# Side-chain swaps in a minibinder against an Elizabethkingia lipocalin

The target was a lipocalin family protein from Elizabethkingia anophelis, possibly a single domain of it. Its binding site spread across several strands and their neighbouring loops, a surface rich in acidic residues and tyrosines. The binder had 65 residues in three helices.

Target sequence: MTGTWKIVKTEIVSGKDKQKVLETKIPNDCEKKSTFEYTADGKYNILQYDYFNGACNIDEQSSISYTYNSTTKKLTIKYSEAEVYEANVEQLTKNKLQALGEYDGDYDKDGTKDYERIYLER

Starting binder sequence: MTEEEKIAEQRIKKLERKVEQYKQEGLLKPDDTIKDLYEKSKTDPKFSLDSPLSNFYQNYYLKNQ

All structures and outcomes here were computed, and no affinity measurement stood behind them. Each mutant was built from and compared with the working design, the best sequence up to that point. A letter with a number, such as D59, denotes a target residue; binder residues are identified by position.

## E to Q at position 3 and R to A at position 17

Both sites lay in the binder's first helix. The glutamate rested on target S63 and hydrogen-bonded to its backbone, while the arginine lay against F52 and engaged D59 through a salt bridge and a backbone hydrogen bond.

Predicted binding deteriorated, and the starting sequence stayed the working design. The mutant could not be placed reliably on the target, so its contacts were unknown. Alanine can neither pair with a carboxylate nor cover an aromatic ring, a plausible cost, although the swaps were not separated.

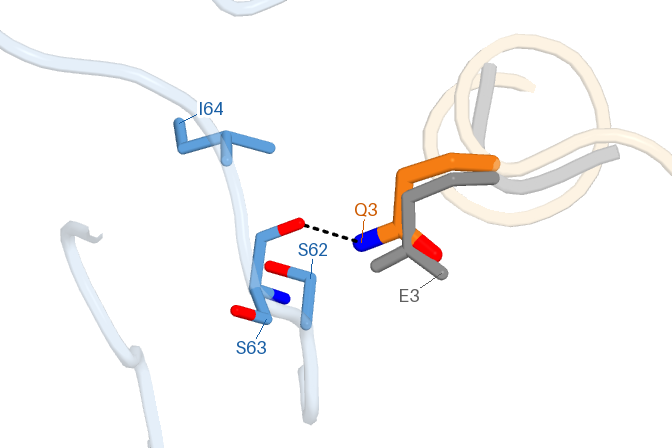
E to Q at position 3 near target S62, S63 and I64, with the old side chain gray, the new one orange and target residues blue. Dashes in these pictures mark polar contacts in a single prediction; the text goes by what most predictions agree on, which may be fewer bonds.

## K to I at position 42 and D to L at position 50

The lysine, in the second helix, shared a backbone-to-backbone hydrogen bond with target D106. The aspartate, in the following loop, only grazed K25, Q48 and E116.

The modelled hold was neither tighter nor looser, and the swaps were not kept. Isoleucine settled against G105 without the D106 bond, and leucine against T10 and K25. The binder's loop gained hydrogen bonds to K25 as its third helix lost those to E102 and D104, so gains and losses may have cancelled.

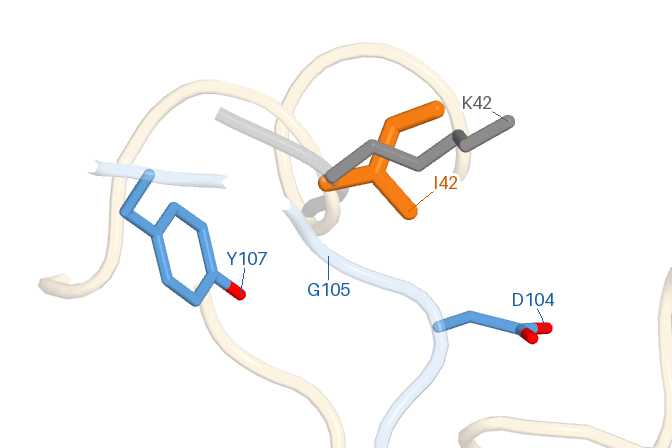
K to I at position 42, with target D104, G105 and Y107.

## K to R at position 6, R to Q at position 11 and R to E at position 17

Along the first helix, the lysine hydrogen-bonded to the backbone of target Q61. The arginine at 11 touched Y79 and paired with E83, and the one at 17 held F52 and D59.

Predicted affinity sank far below that of the working design, which was retained. No trustworthy arrangement of the complex emerged. Removing two positive charges and placing a negative one near D59 probably suited this acidic surface poorly.

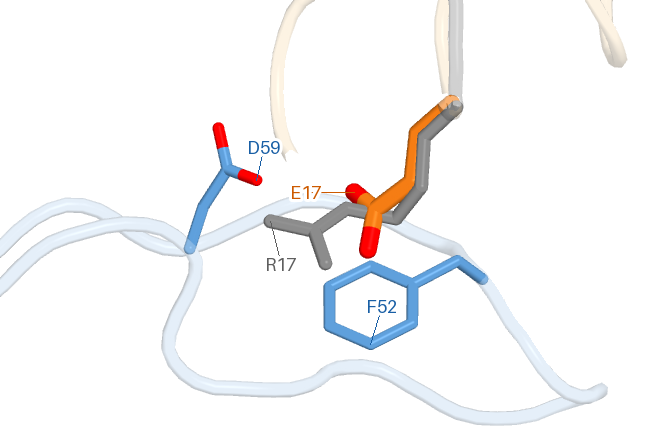
R to E at position 17 near target F52 and D59, with the mutant laid onto the earlier design's pose.

## S to Y at position 41 and N to D at position 55

The serine, in the second helix, hydrogen-bonded through its backbone to target Y107. The asparagine, in the third, brushed E83 and Y85.

On the modelled evidence, the pair was a loss for binding and was discarded. Tyrosine lay against Y103 and D104 and bonded to the D104 backbone, but gave up the Y107 bond. Aspartate made little contact. The ring may have displaced the neighbouring binder loop, or the added charge may have been unwelcome near E83.

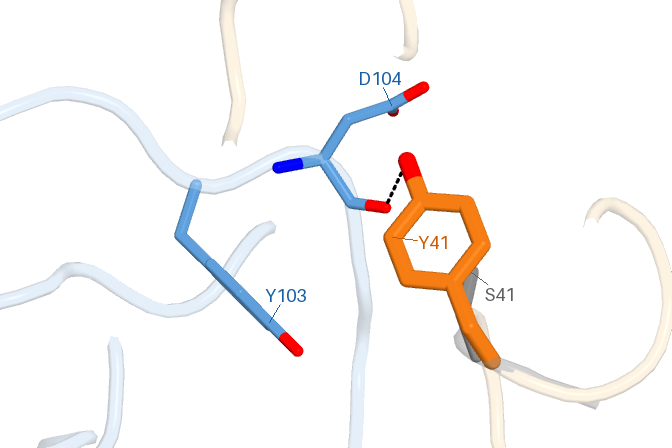
S to Y at position 41, with target Y103 and D104.

## P to K at position 45, S to R at position 48 and Q to K at position 58

In the loop before the third helix, the proline rested on target E23 and Y107, and the serine touched Y107 and hydrogen-bonded to K25. The glutamine, in the third helix, scarcely reached D104.

In sum, the prediction was an improvement, and this mutant became the working design. Lysine at 45 kept the proline's contacts and added a hydrogen bond to the L22 backbone. Arginine stretched across I12, E23 and Y107, hydrogen-bonded to T10 and formed a salt bridge with E116. Lysine at 58 paired with D104, despite the like charge of K113 nearby. Long, positive side chains seemed to suit these acidic patches, though the credit belonged to the set.

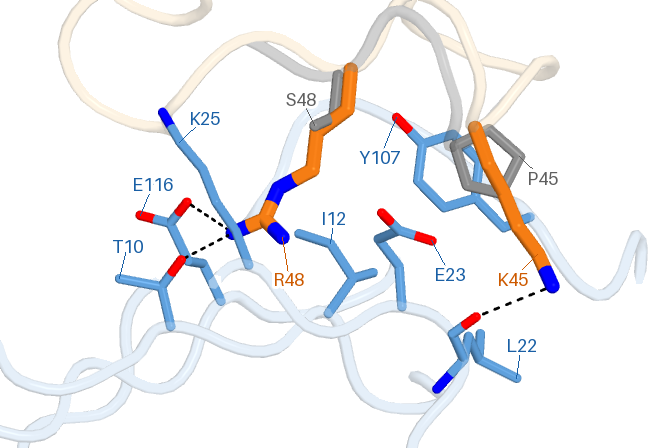
S to R at position 48 and P to K at position 45, with target T10, I12, L22, E23, Y107 and E116.

## E to D at position 4, R to Y at position 17 and D to G at position 50

The glutamate leaned on target S80, the arginine held F52 and D59, and the aspartate sat near the similarly charged E116.

Computed binding weakened, so the working design stood. Position 4 still touched S80, and glycine removed the close approach of like charges. Tyrosine retained F52 but could not make the D59 salt bridge. Every replacement at 17 had removed the positive charge and fared poorly, which suggested a role for it, although each came with other swaps.

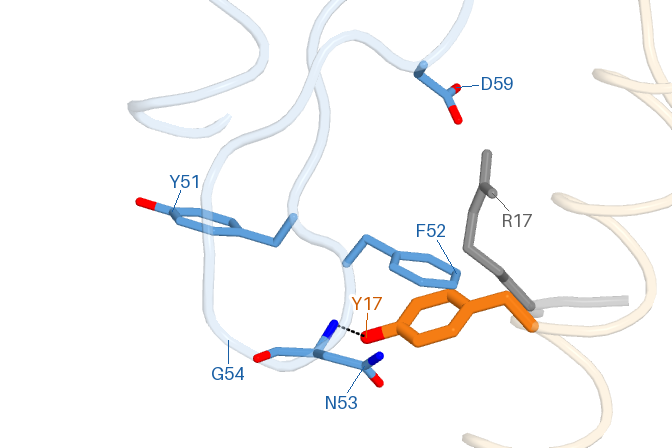
R to Y at position 17, with target residues including F52 and D59.

## Q to N at position 10 and R to S at position 48

The glutamine, in the first helix, lay on target E60 and hydrogen-bonded to the Q61 backbone. The loop arginine spanned T10, I12, E23, Y107 and E116.

The predicted grip became looser, and neither swap was kept. The shorter asparagine bonded to the backbone of D59 instead. Serine returned to K25 and Y107, abandoning the arginine's other partners. Lost reach at either position could have been responsible.

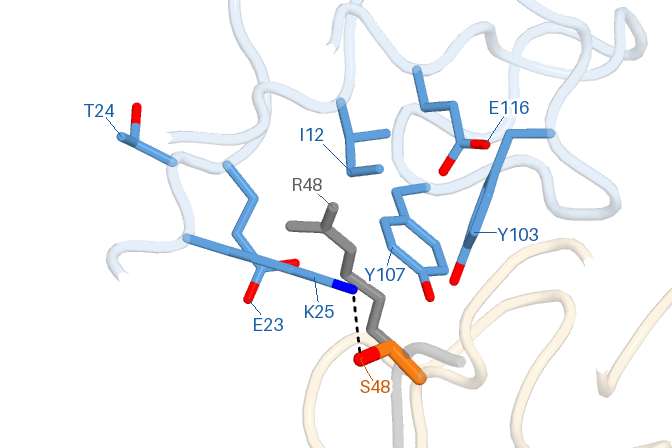
R to S at position 48, with target I12, E23, K25, Y107 and E116.

## Q to R at position 10

This swap changed only the glutamine that touched target E60 and the Q61 backbone.

The mutant's expected affinity fell below the working design's, and it was dropped. Arginine still lay on E60, but formed neither a salt bridge there nor the Q61 bond. Binder position 11 also lost its salt bridge to E60. Glutamine's particular length and amide group apparently mattered more here than positive charge.

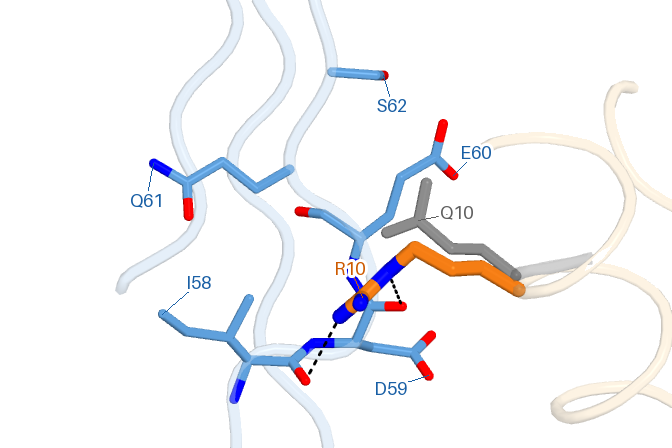
Q to R at position 10, with target D59, E60, Q61 and S62.

## S to T at position 41 and K to I at position 45

The serine's backbone now hydrogen-bonded to both target Y103 and Y107. The lysine touched E23 and Y107 and bonded to the L22 backbone.

Judged by the model, these swaps cost binding, and the working design remained. Threonine kept only the Y107 bond, while isoleucine packed against L22, E23 and Y107 without a hydrogen bond. Both residues branch close to the backbone, which may have fitted this stretch less well.

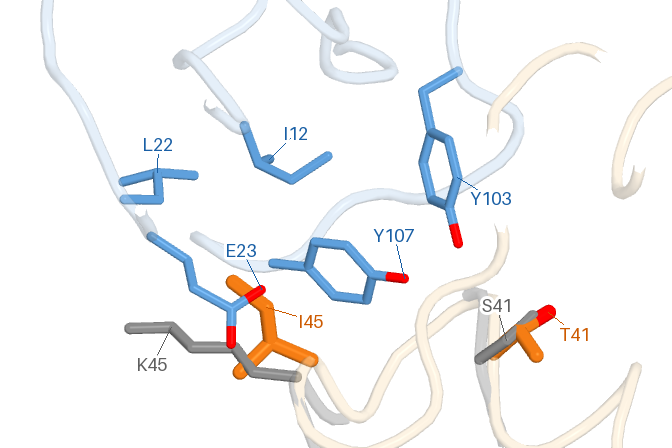
K to I at position 45 and S to T at position 41, with target I12, L22, E23, Y103 and Y107.

## Q to T at position 10, S to D at position 41 and K to Y at position 58

The glutamine engaged target E60 and Q61, the serine bonded to Y103 and Y107, and the lysine paired with D104.

The predicted result was a large setback, and the mutant was set aside. Threonine missed the Q61 bond, as asparagine and arginine had. Aspartate bonded to both tyrosines but brought negative charge toward an acidic loop, while the new tyrosine hardly met D104. These costs probably added together.

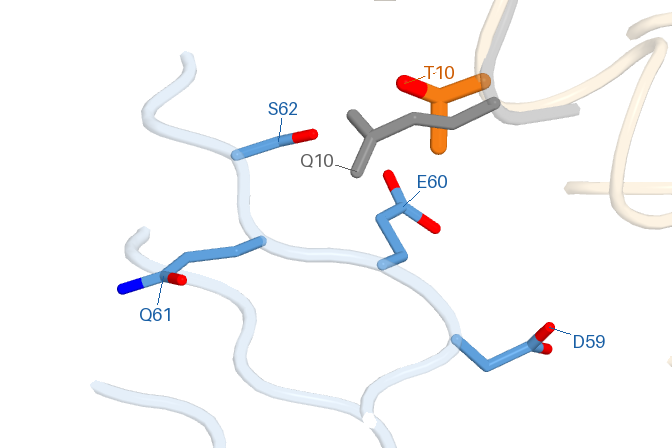
Q to T at position 10, with target D59, E60, Q61 and S62.

## Q to K at position 24

This glutamine in the first helix had no consistent contact with the target.

Predicted binding held steady, and the swap was not adopted. Lysine found no partner either, so its charge was presumably too remote to help. The hydrogen bond from binder position 11 to Y79 disappeared, suggesting that this bond alone counted for little.

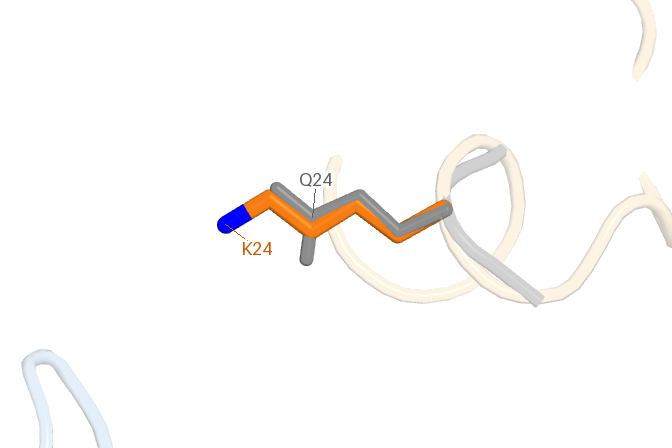
Q to K at position 24, with no target residue close enough to be drawn.

## R to L at position 48 and K to R at position 63

The arginine bonded to target T10 and E116 while covering I12, E23 and Y107. The lysine, late in the third helix, made no lasting contact.

The computed hold slackened, leaving the working design unchanged. Leucine covered I12, E23, K25 and Y107 but offered nothing to T10 or E116, and arginine at 63 merely skimmed A82. Together with the earlier serine result, this suggested that position 48 needed its charged tip as well as bulk.

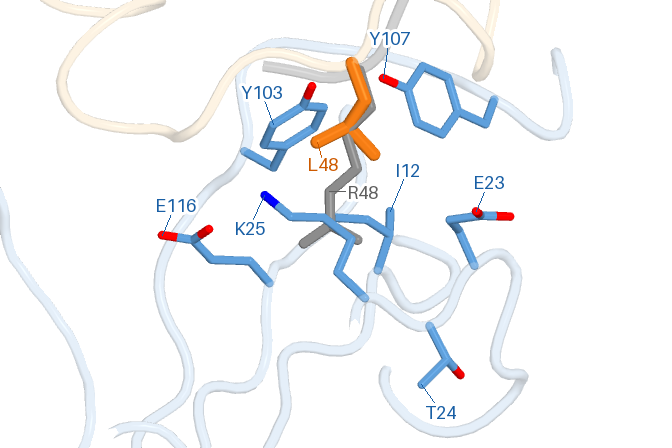
R to L at position 48, with target I12, E23, K25, Y107 and E116.

## R to Y at position 11, D to M at position 44 and S to K at position 51

The arginine paired with target E60 and E83 and bonded to Y79. The loop aspartate grazed Y107. The serine, at the start of the third helix, nestled against Y85 and E116, hydrogen-bonding to E116 and the E102 backbone.

Predicted affinity dropped, and the swaps were rejected. Tyrosine touched E60 and Y79 and hydrogen-bonded to E60, without either salt bridge. Methionine stayed peripheral. Lysine paired with E102 and D104, but left E116 and approached the positive K113. Its new salt bridges apparently did not repay the combined losses.

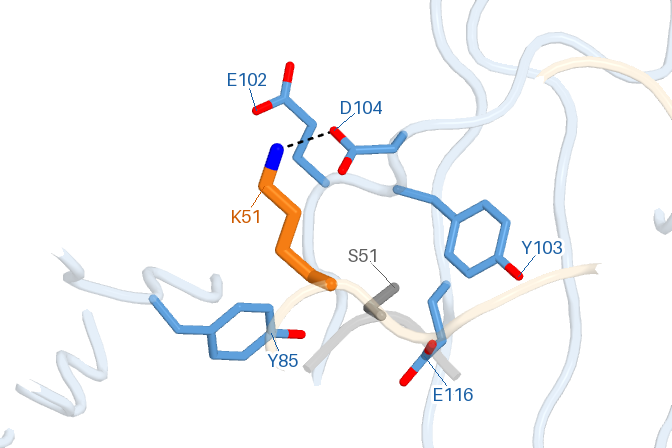
S to K at position 51, with target Y85, E102, D104 and E116.

## K to V at position 14 and K to W at position 42

The lysine in the first helix hydrogen-bonded to target Q48 and paired with D59 and E60. The one in the second touched D104 and shared a backbone bond with D106.

In the model, the pair made no real difference to binding and was not carried forward. Valine only rested on D59. Tryptophan kept the D106 bond and spread over D104, G105 and K113. Its broader contact may have offset the lost salt bridges, or both positions may simply have been tolerant.

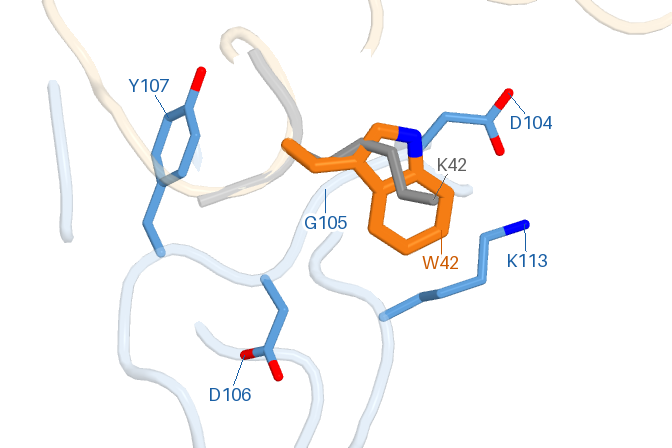
K to W at position 42, with target D104, G105, D106 and K113.

## P to E at position 52

In the working design, this proline near the start of the third helix only brushed target E83 and E116.

The swap was a predicted improvement and entered the working design. Glutamate hydrogen-bonded to Y44 and Y79. Tyrosine hydroxyls are good donors to a carboxylate, which probably explained how a negative side chain could help on an otherwise acidic surface. Here the gain could be assigned to one swap.

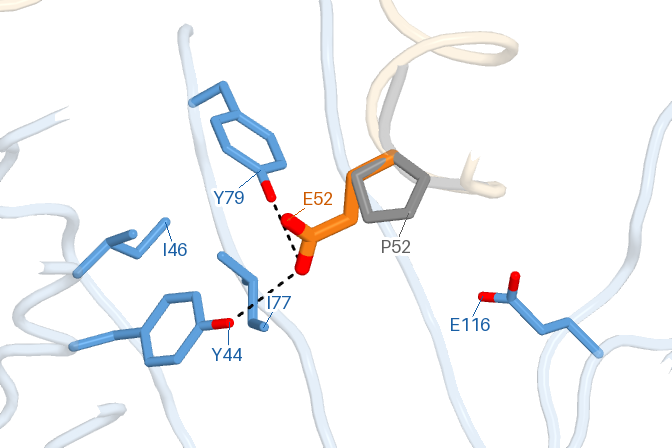
P to E at position 52, with target Y44, I46, I77, Y79 and E116.

## K to R at position 14, Y to K at position 38 and K to Q at position 45

The lysine at 14 engaged target Q48, D59 and E60, and the tyrosine in the second helix hydrogen-bonded to D104. The lysine at 45 touched E23, Y107 and the L22 backbone.

Modelled binding stayed level, so the working design was unchanged. Arginine paired with D59 and E60, and lysine at 38 with D104. Glutamine kept E23 and Y107 but not L22, and binder position 52 lost its hydrogen bonds to Y44 and Y79. The new charge pairs may have balanced those losses.

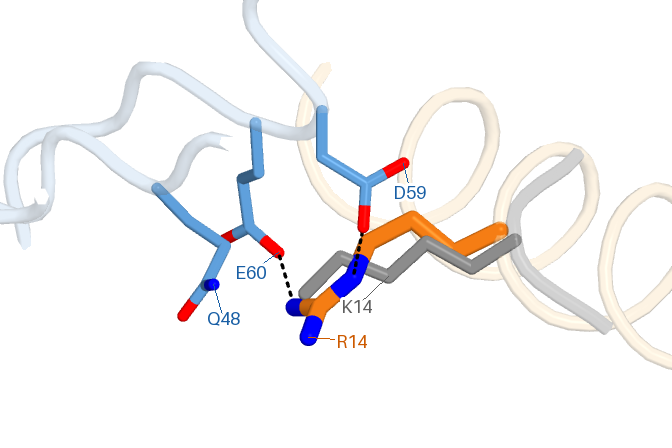
K to R at position 14, with target Q48, D59 and E60.

## P to E at position 30 and S to Q at position 54

The proline lay in a binder loop with no regular target contact. The serine, in the third helix, barely reached target Y103 and D104.

The predicted hold tightened, and both swaps joined the working design. Glutamate remained clear of the target, whereas glutamine packed against Y103 and D104 and hydrogen-bonded to the D104 backbone. Binder position 55 also gained a bond to the V84 backbone, while position 52 lost its bond to Y44. Glutamine's extra reach was the likelier cause, though an indirect effect from position 30 remained possible.

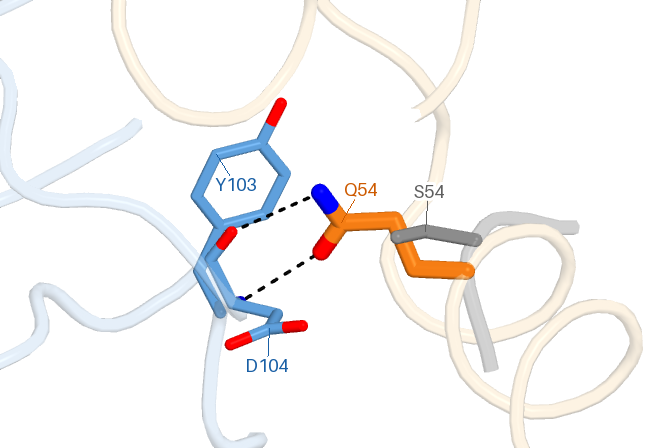
S to Q at position 54, with target Y103 and D104.

## K to F at position 45, E to V at position 52 and Y to N at position 60

The lysine contacted target L22, E23 and Y107. The glutamate bonded to Y79 and rested on Y85, and the tyrosine, in the third helix, skimmed E83.

Expected affinity fell far below the working design's, and the mutant was discarded. Phenylalanine and valine both packed against the target, but without the hydrogen bonds to L22 and Y79. Asparagine hardly touched E83, and the salt bridge from binder position 58 to D104 vanished. Nonpolar contact seemed a poor substitute for polar bonds, though no single swap could be blamed.

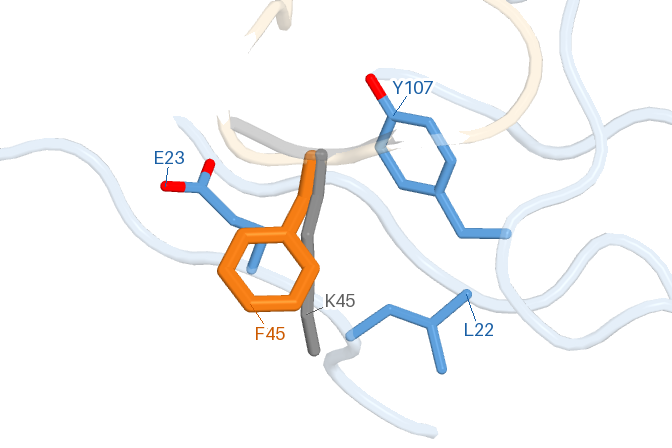
K to F at position 45, with target L22, E23 and Y107.

## S to D at position 41, K to I at position 45 and L to W at position 49

The serine bonded to target Y103 and Y107, and the lysine met L22, E23 and Y107. The loop leucine hydrogen-bonded to Y103 through its backbone.

The model showed a large loss for binding, and the working design stood. Aspartate bonded to both tyrosines, isoleucine extended its packing to I12 but lacked the L22 bond, and tryptophan added no contact. The binder's arginine at 48 came close to the positive K25, and its third helix lost bonds to Y79 and V84. The swaps may have shifted the loop unfavorably, but the contacts did not fully explain so large a drop.

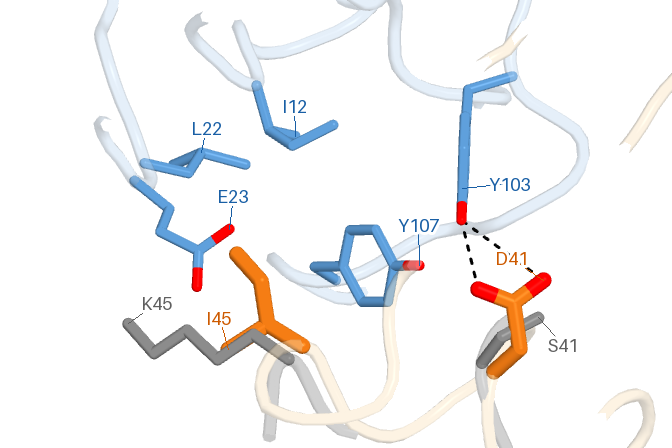
K to I at position 45 and S to D at position 41, with target I12, L22, E23, Y103 and Y107.

## The resulting design and what the target wants

The best design carried P to E at position 30, P to K at position 45, S to R at position 48, P to E at position 52, S to Q at position 54 and Q to K at position 58. Its interface was modelled with confidence, and its predicted binding was far better than at the start.

Final binder sequence: MTEEEKIAEQRIKKLERKVEQYKQEGLLKEDDTIKDLYEKSKTDKKFRLDSELQNFYKNYYLKNQ

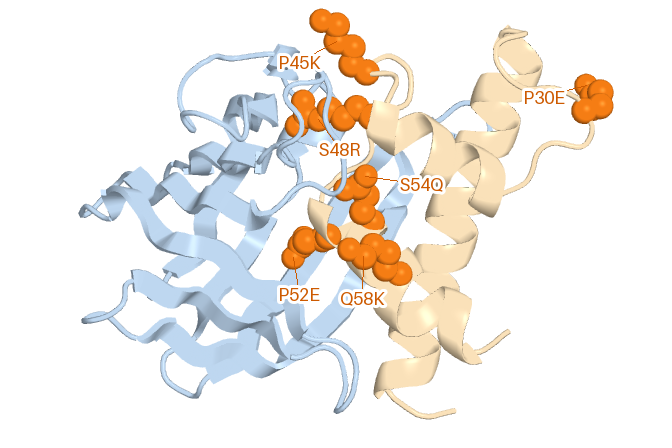
The whole final complex, with the target pale blue, the binder pale orange and side chains that differ from the start as orange spheres.

The predictions favored polar side chains long enough to reach specific partners. In the first helix, that meant glutamine at 10 for the target's Q61 backbone and arginines at 11 and 17 for E60 and D59, with isoleucine at 7 resting on S62 and I64. In the binder's second helix and following loop, it meant a small serine at 41 beside Y103 and Y107, lysine or perhaps glutamine at 45, and arginine at 48 for T10, E23 and E116. In the third helix, they favored serine at 51 for E116, glutamate at 52 for Y79, and glutamine at 54 and lysine at 58 for D104.

Positions 14, 24 and 42 appeared tolerant. The predictions discouraged replacing glutamine at 10, removing positive charge at 11, 17 or 48, putting larger or acidic residues at 41, and making 45 or 52 hydrophobic. Only the preferences at 10 and 52 had support from single swaps; the rest were inferred from combinations. Positive charge seemed to help only where it reached an acidic partner without sacrificing a well-placed hydrogen bond.